Student: The target is prepilin peptidase: MKQFGQLSSLLEQLEQEATLLDNQRGEHHQALFDQNLFRCQSKLLTPYTYEAHETLDKILCEQSSGSLSPDQAEFLSEKLLCQISAIKRELATTALRKSESTGKSFSQRNLNELYQSLAQHQQWEQRLKTLVKNKEQEHKLATPRDKSLAAQTLQSAQRRLQRCQHAKIKIEKQISYKERNQ

The starting minibinder is: MSAELLLIALSFIAEAFGLGDDDDDDDDDYFDYVKEVQELIDEFFKENGGSEEEKEDMIIRAIFP

Computed backbone of the complex, before any changes:
Amino acid sequence: MKQFGQLSSLLEQLEQEATLLDNQRGEHHQALFDQNLFRCQSKLLTPYTYEAHETLDKILCEQSSGSLSPDQAEFLSEKLLCQISAIKRELATTALRKSESTGKSFSQRNLNELYQSLAQHQQWEQRLKTLVKNKEQEHKLATPRDKSLAAQTLQSAQRRLQRCQHAKIKIEKQISYKERNQ
Amino acid sequence: MSAELLLIALSFIAEAFGLGDDDDDDDDDYFDYVKEVQELIDEFFKENGGSEEEKEDMIIRAIFP
């Protein structure tokens, strides 16, 4: 699948970065992560990247053989996301050197692209507001058995709306800056 | 490939672009990610069919998970 090919390349990049970190930093005094997320216990970061890659390979293998249930797909995919996030957080303590070298491009978007993006985010915001309204109603009408799930779904919709509004505010700030400081 | 797995893969791609609540260094990555998501999901719906509303809902879920 084309989308998972990109993810495999991402994991290979993480493996290379982890190897560089391990060569520079050496072993920690104890294992880097909890056993709940990873089965290995390593004082180096690289073995954890191999395990994340194995999780991806397991998803792909079971998908291709038709043995991947919806519950298993959700479980393994969430596990892989958490694994990648943990590895990236550990790399970020060292990524300060990388951000020094990448500080040369701040914004490449012209005003017309920013106006189009703002309009697009306004449309997405309206759909998310409607989603929140619908989830509020579902929560109010939920049976006692479904009340907790409906509340989680509402909270998720509210966070998604907030993320869209935050992105919209960032675009508005970029537009204001470019209009004033051309 | 199911729509659920596509959304999960796009979430991993978002992590690769460094998308989070961090500052300034994410803005060009965010726009690039948004563009790529729209292209991938558009291609998915061309191959598998579906309504424009379903496509936009998937785009929104991928960008704002």
């Amino acid at each position: 699948m084309k989308q998972f090919g990109q993810l495999s390349s991402l994991l290979e990049q993480l493996e290379q970065e982890a190897t560089l970190l391990d060569n520079q930093r050496g072993e920690h005094h104890q294992a880097l992560f909890d056993q709940n997320l990873f089965r290995c216990q390593s004082k180096l970061l690289t073995p954890y990247t191999y395990e994340a890659h194995e999780t991806l390979d397991k998803i792909l293998c079971e998908q291709s053989s038709g043995s991947l249930s919806p519950d298993q797909a959700e479980f393994l995919s969430e596990k892989l996301l958490c694994q990648i996030s943990a590895i990236k957080r550990e790399l970020a303590t060292t990524a300060l050197r990388k951000s020094e070298s990448t500080g040369k491009s701040f914004s490449q978007r012209n005003l017309n692209e920013l106006y189009q993006s703002l309009a697009q985010h306004q449309q997405w915001e309206q759909r998310l507001k409607t989603l929140v309204k619908n989830k509020e109603q579902e929560h109010k009408l939920a049976t006692p058995r479904d009340k907790s799930l409906a509340a989680q779904t509402l909270q998720s919709a509210q966070r998604r709306l907030q993320r869209c509004q935050h992105a919209k505010i960032k675009i508005e700030k970029q537009i204001s800056y470019k209009e004033r400081n051309q | 490939m199911s729509a659920e797995l596509l959304l999960i893969a796009l979430s991993f791609i978002a992590e690769a672009f460094g998308l989070g609540d961090d500052d300034d260094d994410d803005d060009d990555d965010y726009f690039d990610y948004v563009k790529e998501v729209q292209e991938l999901i558009d291609e998915f719906f061309k191959e598998n069919g579906g309504s424009e509303e379903e496509k936009e809902d998937m785009i929104i879920r991928a960008i704002f998970p």

All structures and binding outcomes here are computed, not measured. In the first trial, does I13L raise, lower or preserve binding?

Tutor: It is predicted to preserve it. The binder's Ile13, in helix 1, has no stable target contact, and leucine only grazes the target's Leu7 and Leu10. Moving the side-chain branch seems to bury little extra surface. The start remains the running best.

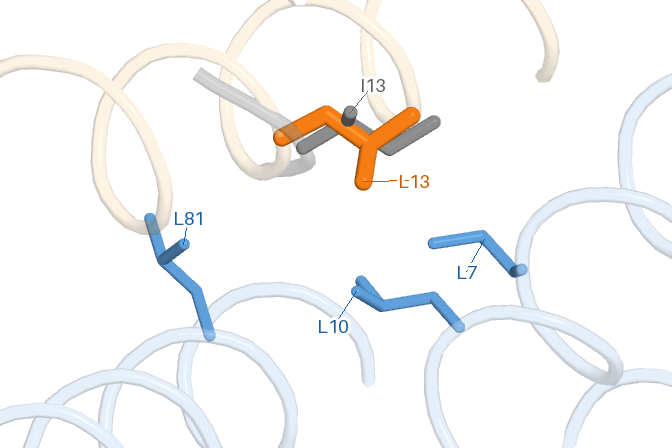
I13L near target Leu7, Leu10 and Leu81, with the old side chain gray, the new one orange and target residues blue. Throughout, dashed lines are the polar contacts of just the one model drawn; the discussion ignores those that don't recur across predictions.

Student: What is the expected outcome of E36Y?

Tutor: Likely comparable to the running best. In binder helix 2, Glu36 hydrogen-bonds to the target's Gln6, whereas tyrosine just brushes Gln3 and Gln6. That bond appears dispensable, but the ring offers no advantage and is not kept.

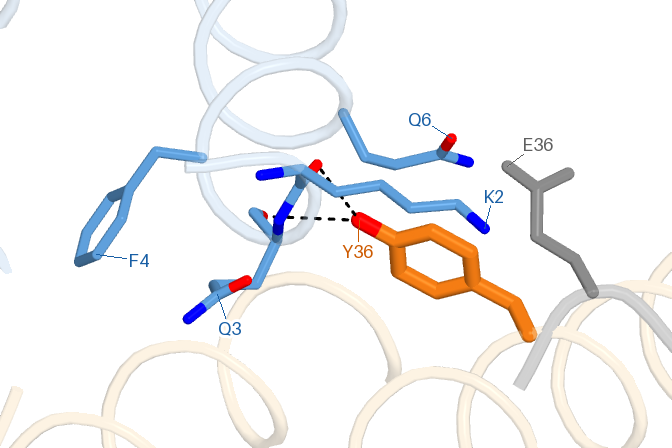
E36Y with target Lys2, Gln3, Phe4 and Gln6.

Student: Is the binder improved by I8L with F12L?

Tutor: It appears not; predicted binding is unchanged. Phe12 in binder helix 1 lies against the target's Leu7, Ser77, Leu80, Leu81 and Ile84, and the smaller leucine retains only Leu7 and Ile84. Meanwhile, binder Leu8 settles against target Ser77, which Ile8 hardly reaches. The effects may cancel, or both may be small. Neither edit is kept.

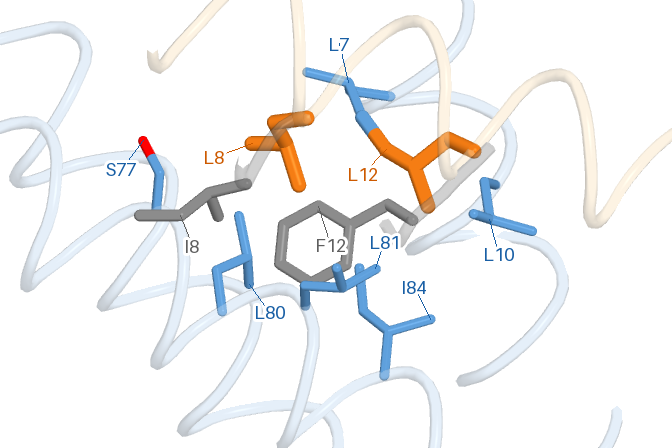
I8L and F12L with target Leu7, Ser77, Leu80, Leu81 and Ile84.

Student: Which binds more tightly, the variant with F12W and I60P or the running best?

Tutor: Neither; they look equivalent in the predictions. The pose shifts, and binder Trp12 meets the target's Leu7, Leu10 and Ile84. In binder helix 3, Pro60 keeps isoleucine's contacts with target Trp124, Arg127 and Leu128, although proline often strains helices. Both positions still supply nonpolar surface, which may explain the tolerance. The start stands.

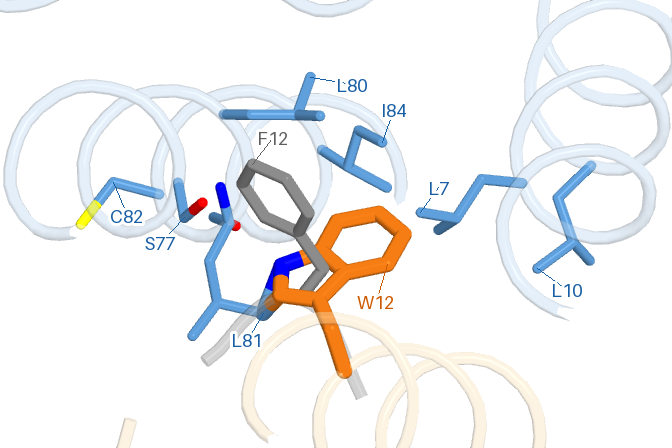
F12W with target Leu7, Leu10, Leu80, Leu81 and Ile84.

Student: Does F17Y raise, lower or preserve binding?

Tutor: It raises predicted binding. Phe17 in binder helix 1 has no lasting partner on the target, while tyrosine rests against the target's Leu10. The added hydroxyl may favor a different ring placement, though it shows no hydrogen bond to the target. This variant becomes the running best.

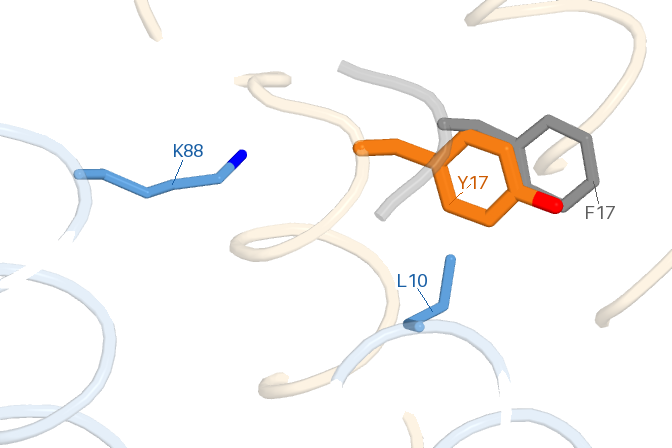
F17Y with target Leu10 and Lys88.

Student: What should I expect from Y30R with E36D?

Tutor: Binding is likely impaired, and by a large margin. In binder helix 2, Tyr30 hydrogen-bonds to target His121 and fits against both His121 and Ala167. Arginine holds neither, and the shorter binder Asp36 loses target Gln6. Neighboring binder Phe31 also loses target Leu114 and Ile171. Since position 36 tolerates tyrosine, I suspect the loss of the Tyr30 ring, but the edits are not separated. Both are dropped.

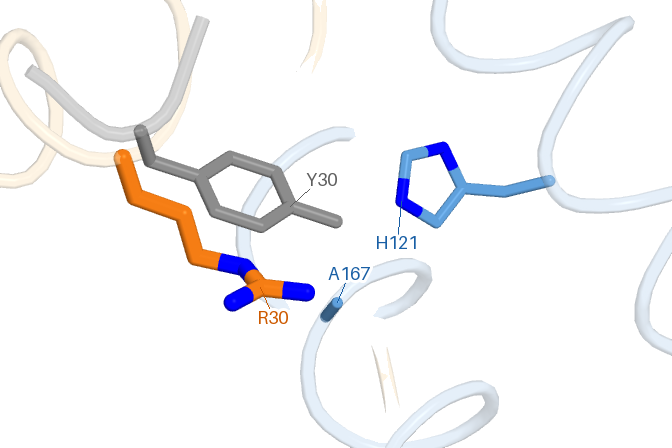
Y30R with target His121 and Ala167.

Student: Do L5H and D25S improve the binder?

Tutor: Apparently not; computed binding stays level. Leu5 in binder helix 1 touches the target's Phe4, Gln63 and Leu68, and the more polar histidine gives those up. Binder loop residue 25 only skims target Lys170 as either aspartate or serine. The Leu5 packing seems to contribute little, and the running best is unchanged.

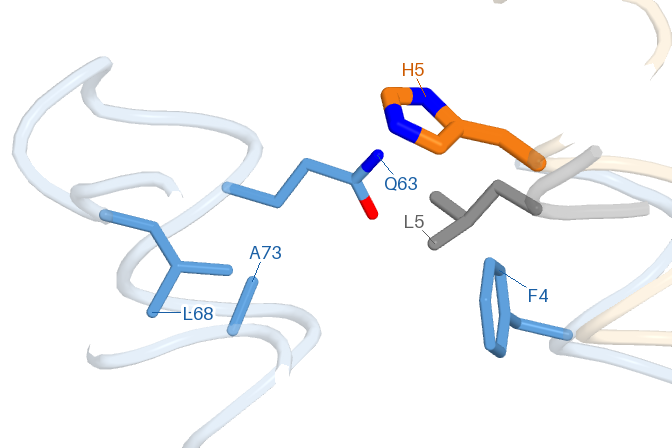
L5H with target Phe4, Gln63 and Leu68.

Student: Compare the variant carrying I8E and Q38S with the running best. Which binds more tightly?

Tutor: The running best does, by prediction. Binder Ile8 leans on target Ser77, and Gln38 in binder helix 2 lies against target Trp124. Neither replacement keeps a stable contact, and the pose moves. Serine may be too short to reach the tryptophan, or a charge may be unwelcome at position 8. New polar contacts elsewhere do not compensate, and both edits are discarded.

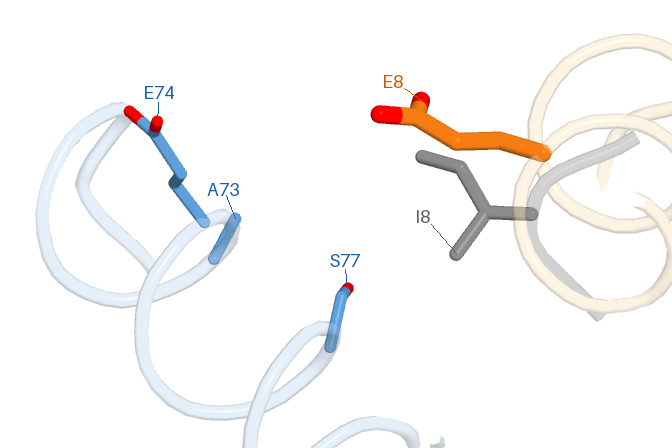
I8E with target Ala73, Glu74 and Ser77.

Student: Do D32N and L40I together raise, lower or preserve binding?

Tutor: They are predicted to raise it. Both sit in binder helix 2. Asp32 forms a salt bridge with target Arg109; neutral asparagine instead nestles against Gly103 and hydrogen-bonds to the Lys104 backbone in a target loop. Its amide can donate a hydrogen bond, which may suit exposed backbone. Binder Ile40 keeps leucine's contact with target Gln6 but loses Gln3. Binder Asp21 and Asp27 also gain salt bridges to target Arg163 and Lys170, respectively. Neither edit can take sole credit, and both are carried forward.

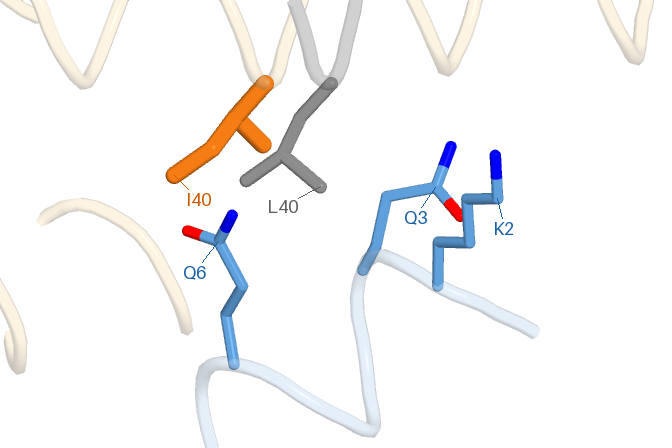
L40I with target Lys2, Gln3 and Gln6.

Student: What is the expected outcome of S2K with E15A?

Tutor: Likely comparable to the running best. Near the binder's N-terminus, Ser2 grazes target Gln63, and lysine finds no regular partner. Glu15 in binder helix 1 hydrogen-bonds to target Ser85 and touches Lys88, whereas alanine contacts Ile84. A small nonpolar contact may offset the polar one. Neither edit is kept.

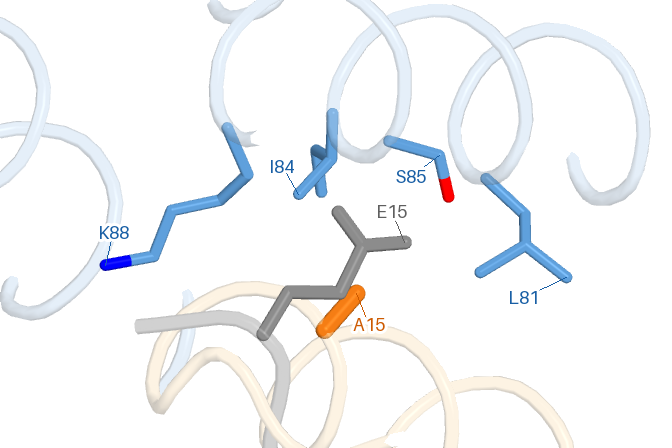
E15A with target Ile84, Ser85 and Lys88.

Student: Is the binder improved by I8S?

Tutor: It appears not; modelled binding holds steady. Binder Ser8 loses isoleucine's contact with target Ser77, and the pose shifts. That contact therefore looks expendable, hinting that the setback with I8E and Q38S comes from the added charge or the loss of binder Gln38. Ile8 stays.

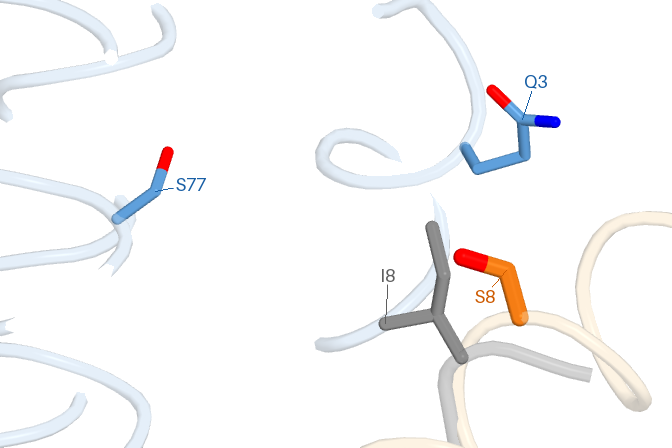
I8S with target Gln3 and Ser77.

Student: Which binds more tightly, the variant with D23L and E56A or the running best?

Tutor: The running best is predicted to. Glu56 in binder helix 3 lies along the target's Trp124 and Arg127 and forms a salt bridge with that arginine. Alanine keeps only the packing against Arg127. In the binder loop, Leu23 makes a backbone hydrogen bond to target Lys170, which Asp23 only brushes, while the salt bridge from binder Asp21 to target Arg163 disappears. Reduced coverage of Trp124 is a plausible cause, but either edit could contribute. Both are dropped.

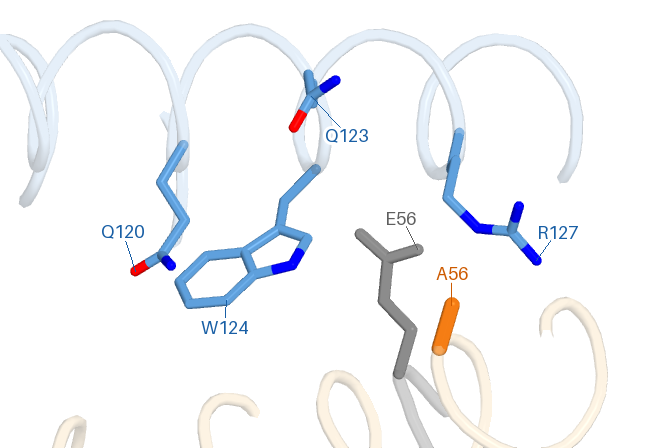
E56A with target Gln123, Trp124 and Arg127.

Student: Does E53D raise, lower or preserve binding?

Tutor: It preserves predicted binding. In binder helix 3, either residue makes a backbone hydrogen bond and a salt bridge to target Arg127. The shorter acid apparently reaches well enough, and the running best retains Glu53.

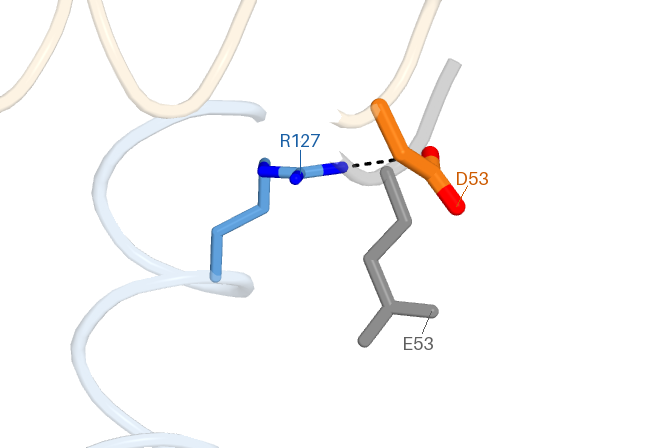
E53D with target Arg127.

Student: How are E56M and I59V expected to fare together?

Tutor: Probably on a par with the running best. Binder Met56 gives up the salt bridge but stretches across the target's Gln123, Trp124 and Arg127. Nearby, binder Val59 meets Trp124 as isoleucine does. This suggests that a long side chain can serve at position 56 without a charge. Neither edit is adopted.

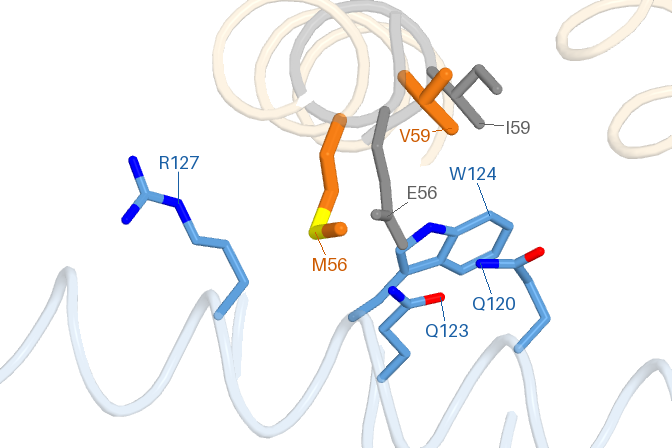
E56M and I59V with target Gln123, Trp124 and Arg127.

Student: Is the binder improved by F12G with I13L?

Tutor: It appears so; predicted binding strengthens. Binder Phe12 contacts the target's Leu7, Leu80, Leu81 and Ile84, while glycine only skims Ser85 and Lys88. Binder residue 13 goes from grazing target Gln6 and Leu10 to resting on Lys88, whose long hydrocarbon stem can suit leucine. Removing the ring may let helix 1 settle differently, though the contacts do not fully explain the gain. I13L alone is neutral in the starting design, so its value may depend on context. Both edits enter the running best.

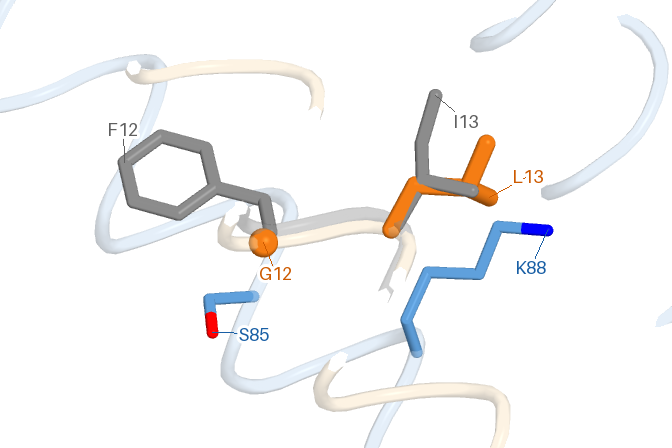
F12G and I13L with target Ser85 and Lys88.

Student: Between the E56Q variant and the running best, which binds more tightly?

Tutor: Neither; their computed binding looks equivalent. Binder Glu56 now touches the target's Gln123, Trp124 and Arg127, with a hydrogen bond to Gln123 and a salt bridge to Arg127. Glutamine hydrogen-bonds to Trp124 and still lies against Arg127. Again the charge seems optional, but Glu56 remains.

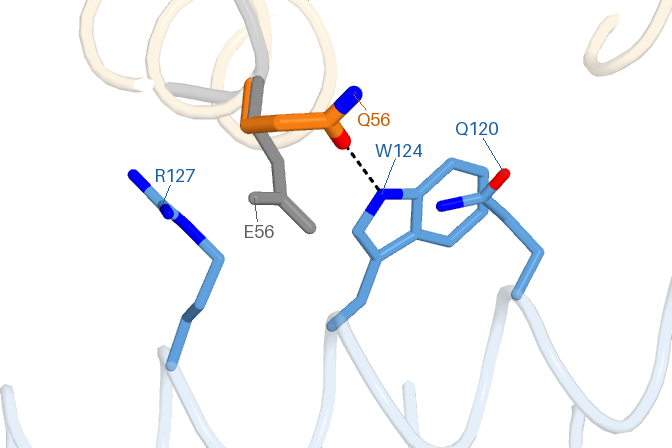
E56Q with target Gln120, Trp124 and Arg127.

Student: Do A16Q and D25P raise, lower or preserve binding?

Tutor: They are expected to preserve it. Ala16 in binder helix 1 sits against target Lys88, while glutamine, in a shifted pose, only brushes Glu90, Thr93 and Arg97. Binder Pro25 makes a backbone hydrogen bond to target Lys170, which Asp25 hardly reaches. Helix 1 trades its contacts with target Ser85 and Lys88 for Arg89, Ala92 and Thr93, apparently an even exchange. Neither edit is kept.

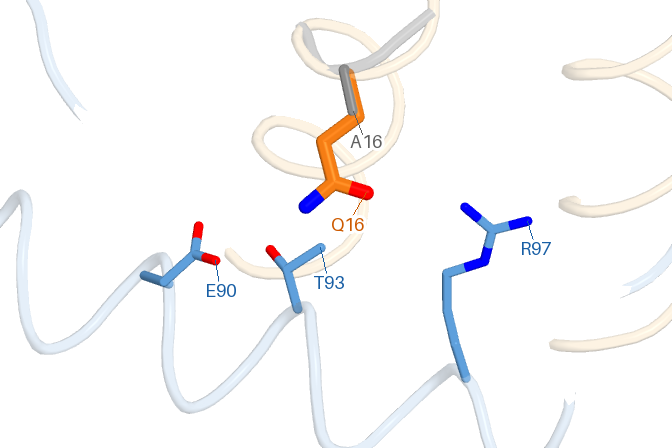
A16Q with target Glu90, Thr93 and Arg97.

Student: Which design is best overall?

Tutor: The one carrying F12G, I13L, F17Y, D32N and L40I. It is predicted to bind far better than the start, with a confidently modelled interface. Its sequence is: MSAELLLIALSGLAEAYGLGDDDDDDDDDYFNYVKEVQEIIDEFFKENGGSEEEKEDMIIRAIFP

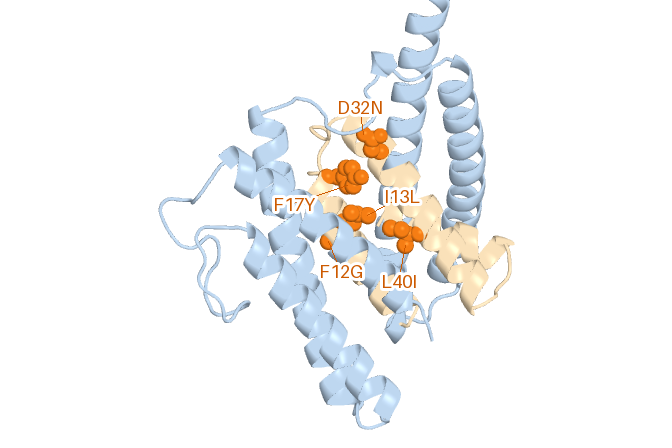
The final complex, with the target pale blue, the binder pale orange and side chains that differ from the start as orange spheres.

Student: What does this target want from a binder?

Tutor: The predictions favor a largely nonpolar cover over the target's Trp124, supplied by binder Val34, Ile59, Ile60, Ile63 and Phe64, together with the long side chains of Gln38 and Glu56. Binder Glu56 and Asp57 pair with target Arg127, although reach seems to matter more than charge at 56.

Along helix 2, they favor an aromatic hydrogen-bonding residue at binder position 30, against target His121. Binder Asp27 and Asp28 meet target Lys170 and Arg109, and the amide of binder Asn32, introduced together with Ile40, fits the target's loop backbone.

Helix 1 is more permissive. There the predictions favor binder Gly12 with Leu13 beside target Lys88, along with binder Tyr17, although that tyrosine has no stable target contact in the final model. Extra bulk at position 12 shows no benefit.

They argue most strongly against Y30R with E36D, and also against I8E with Q38S and D23L with E56A. Each pair removes a binder side chain's contact with the target's His121 or Trp124, so the inference is to keep both rings covered.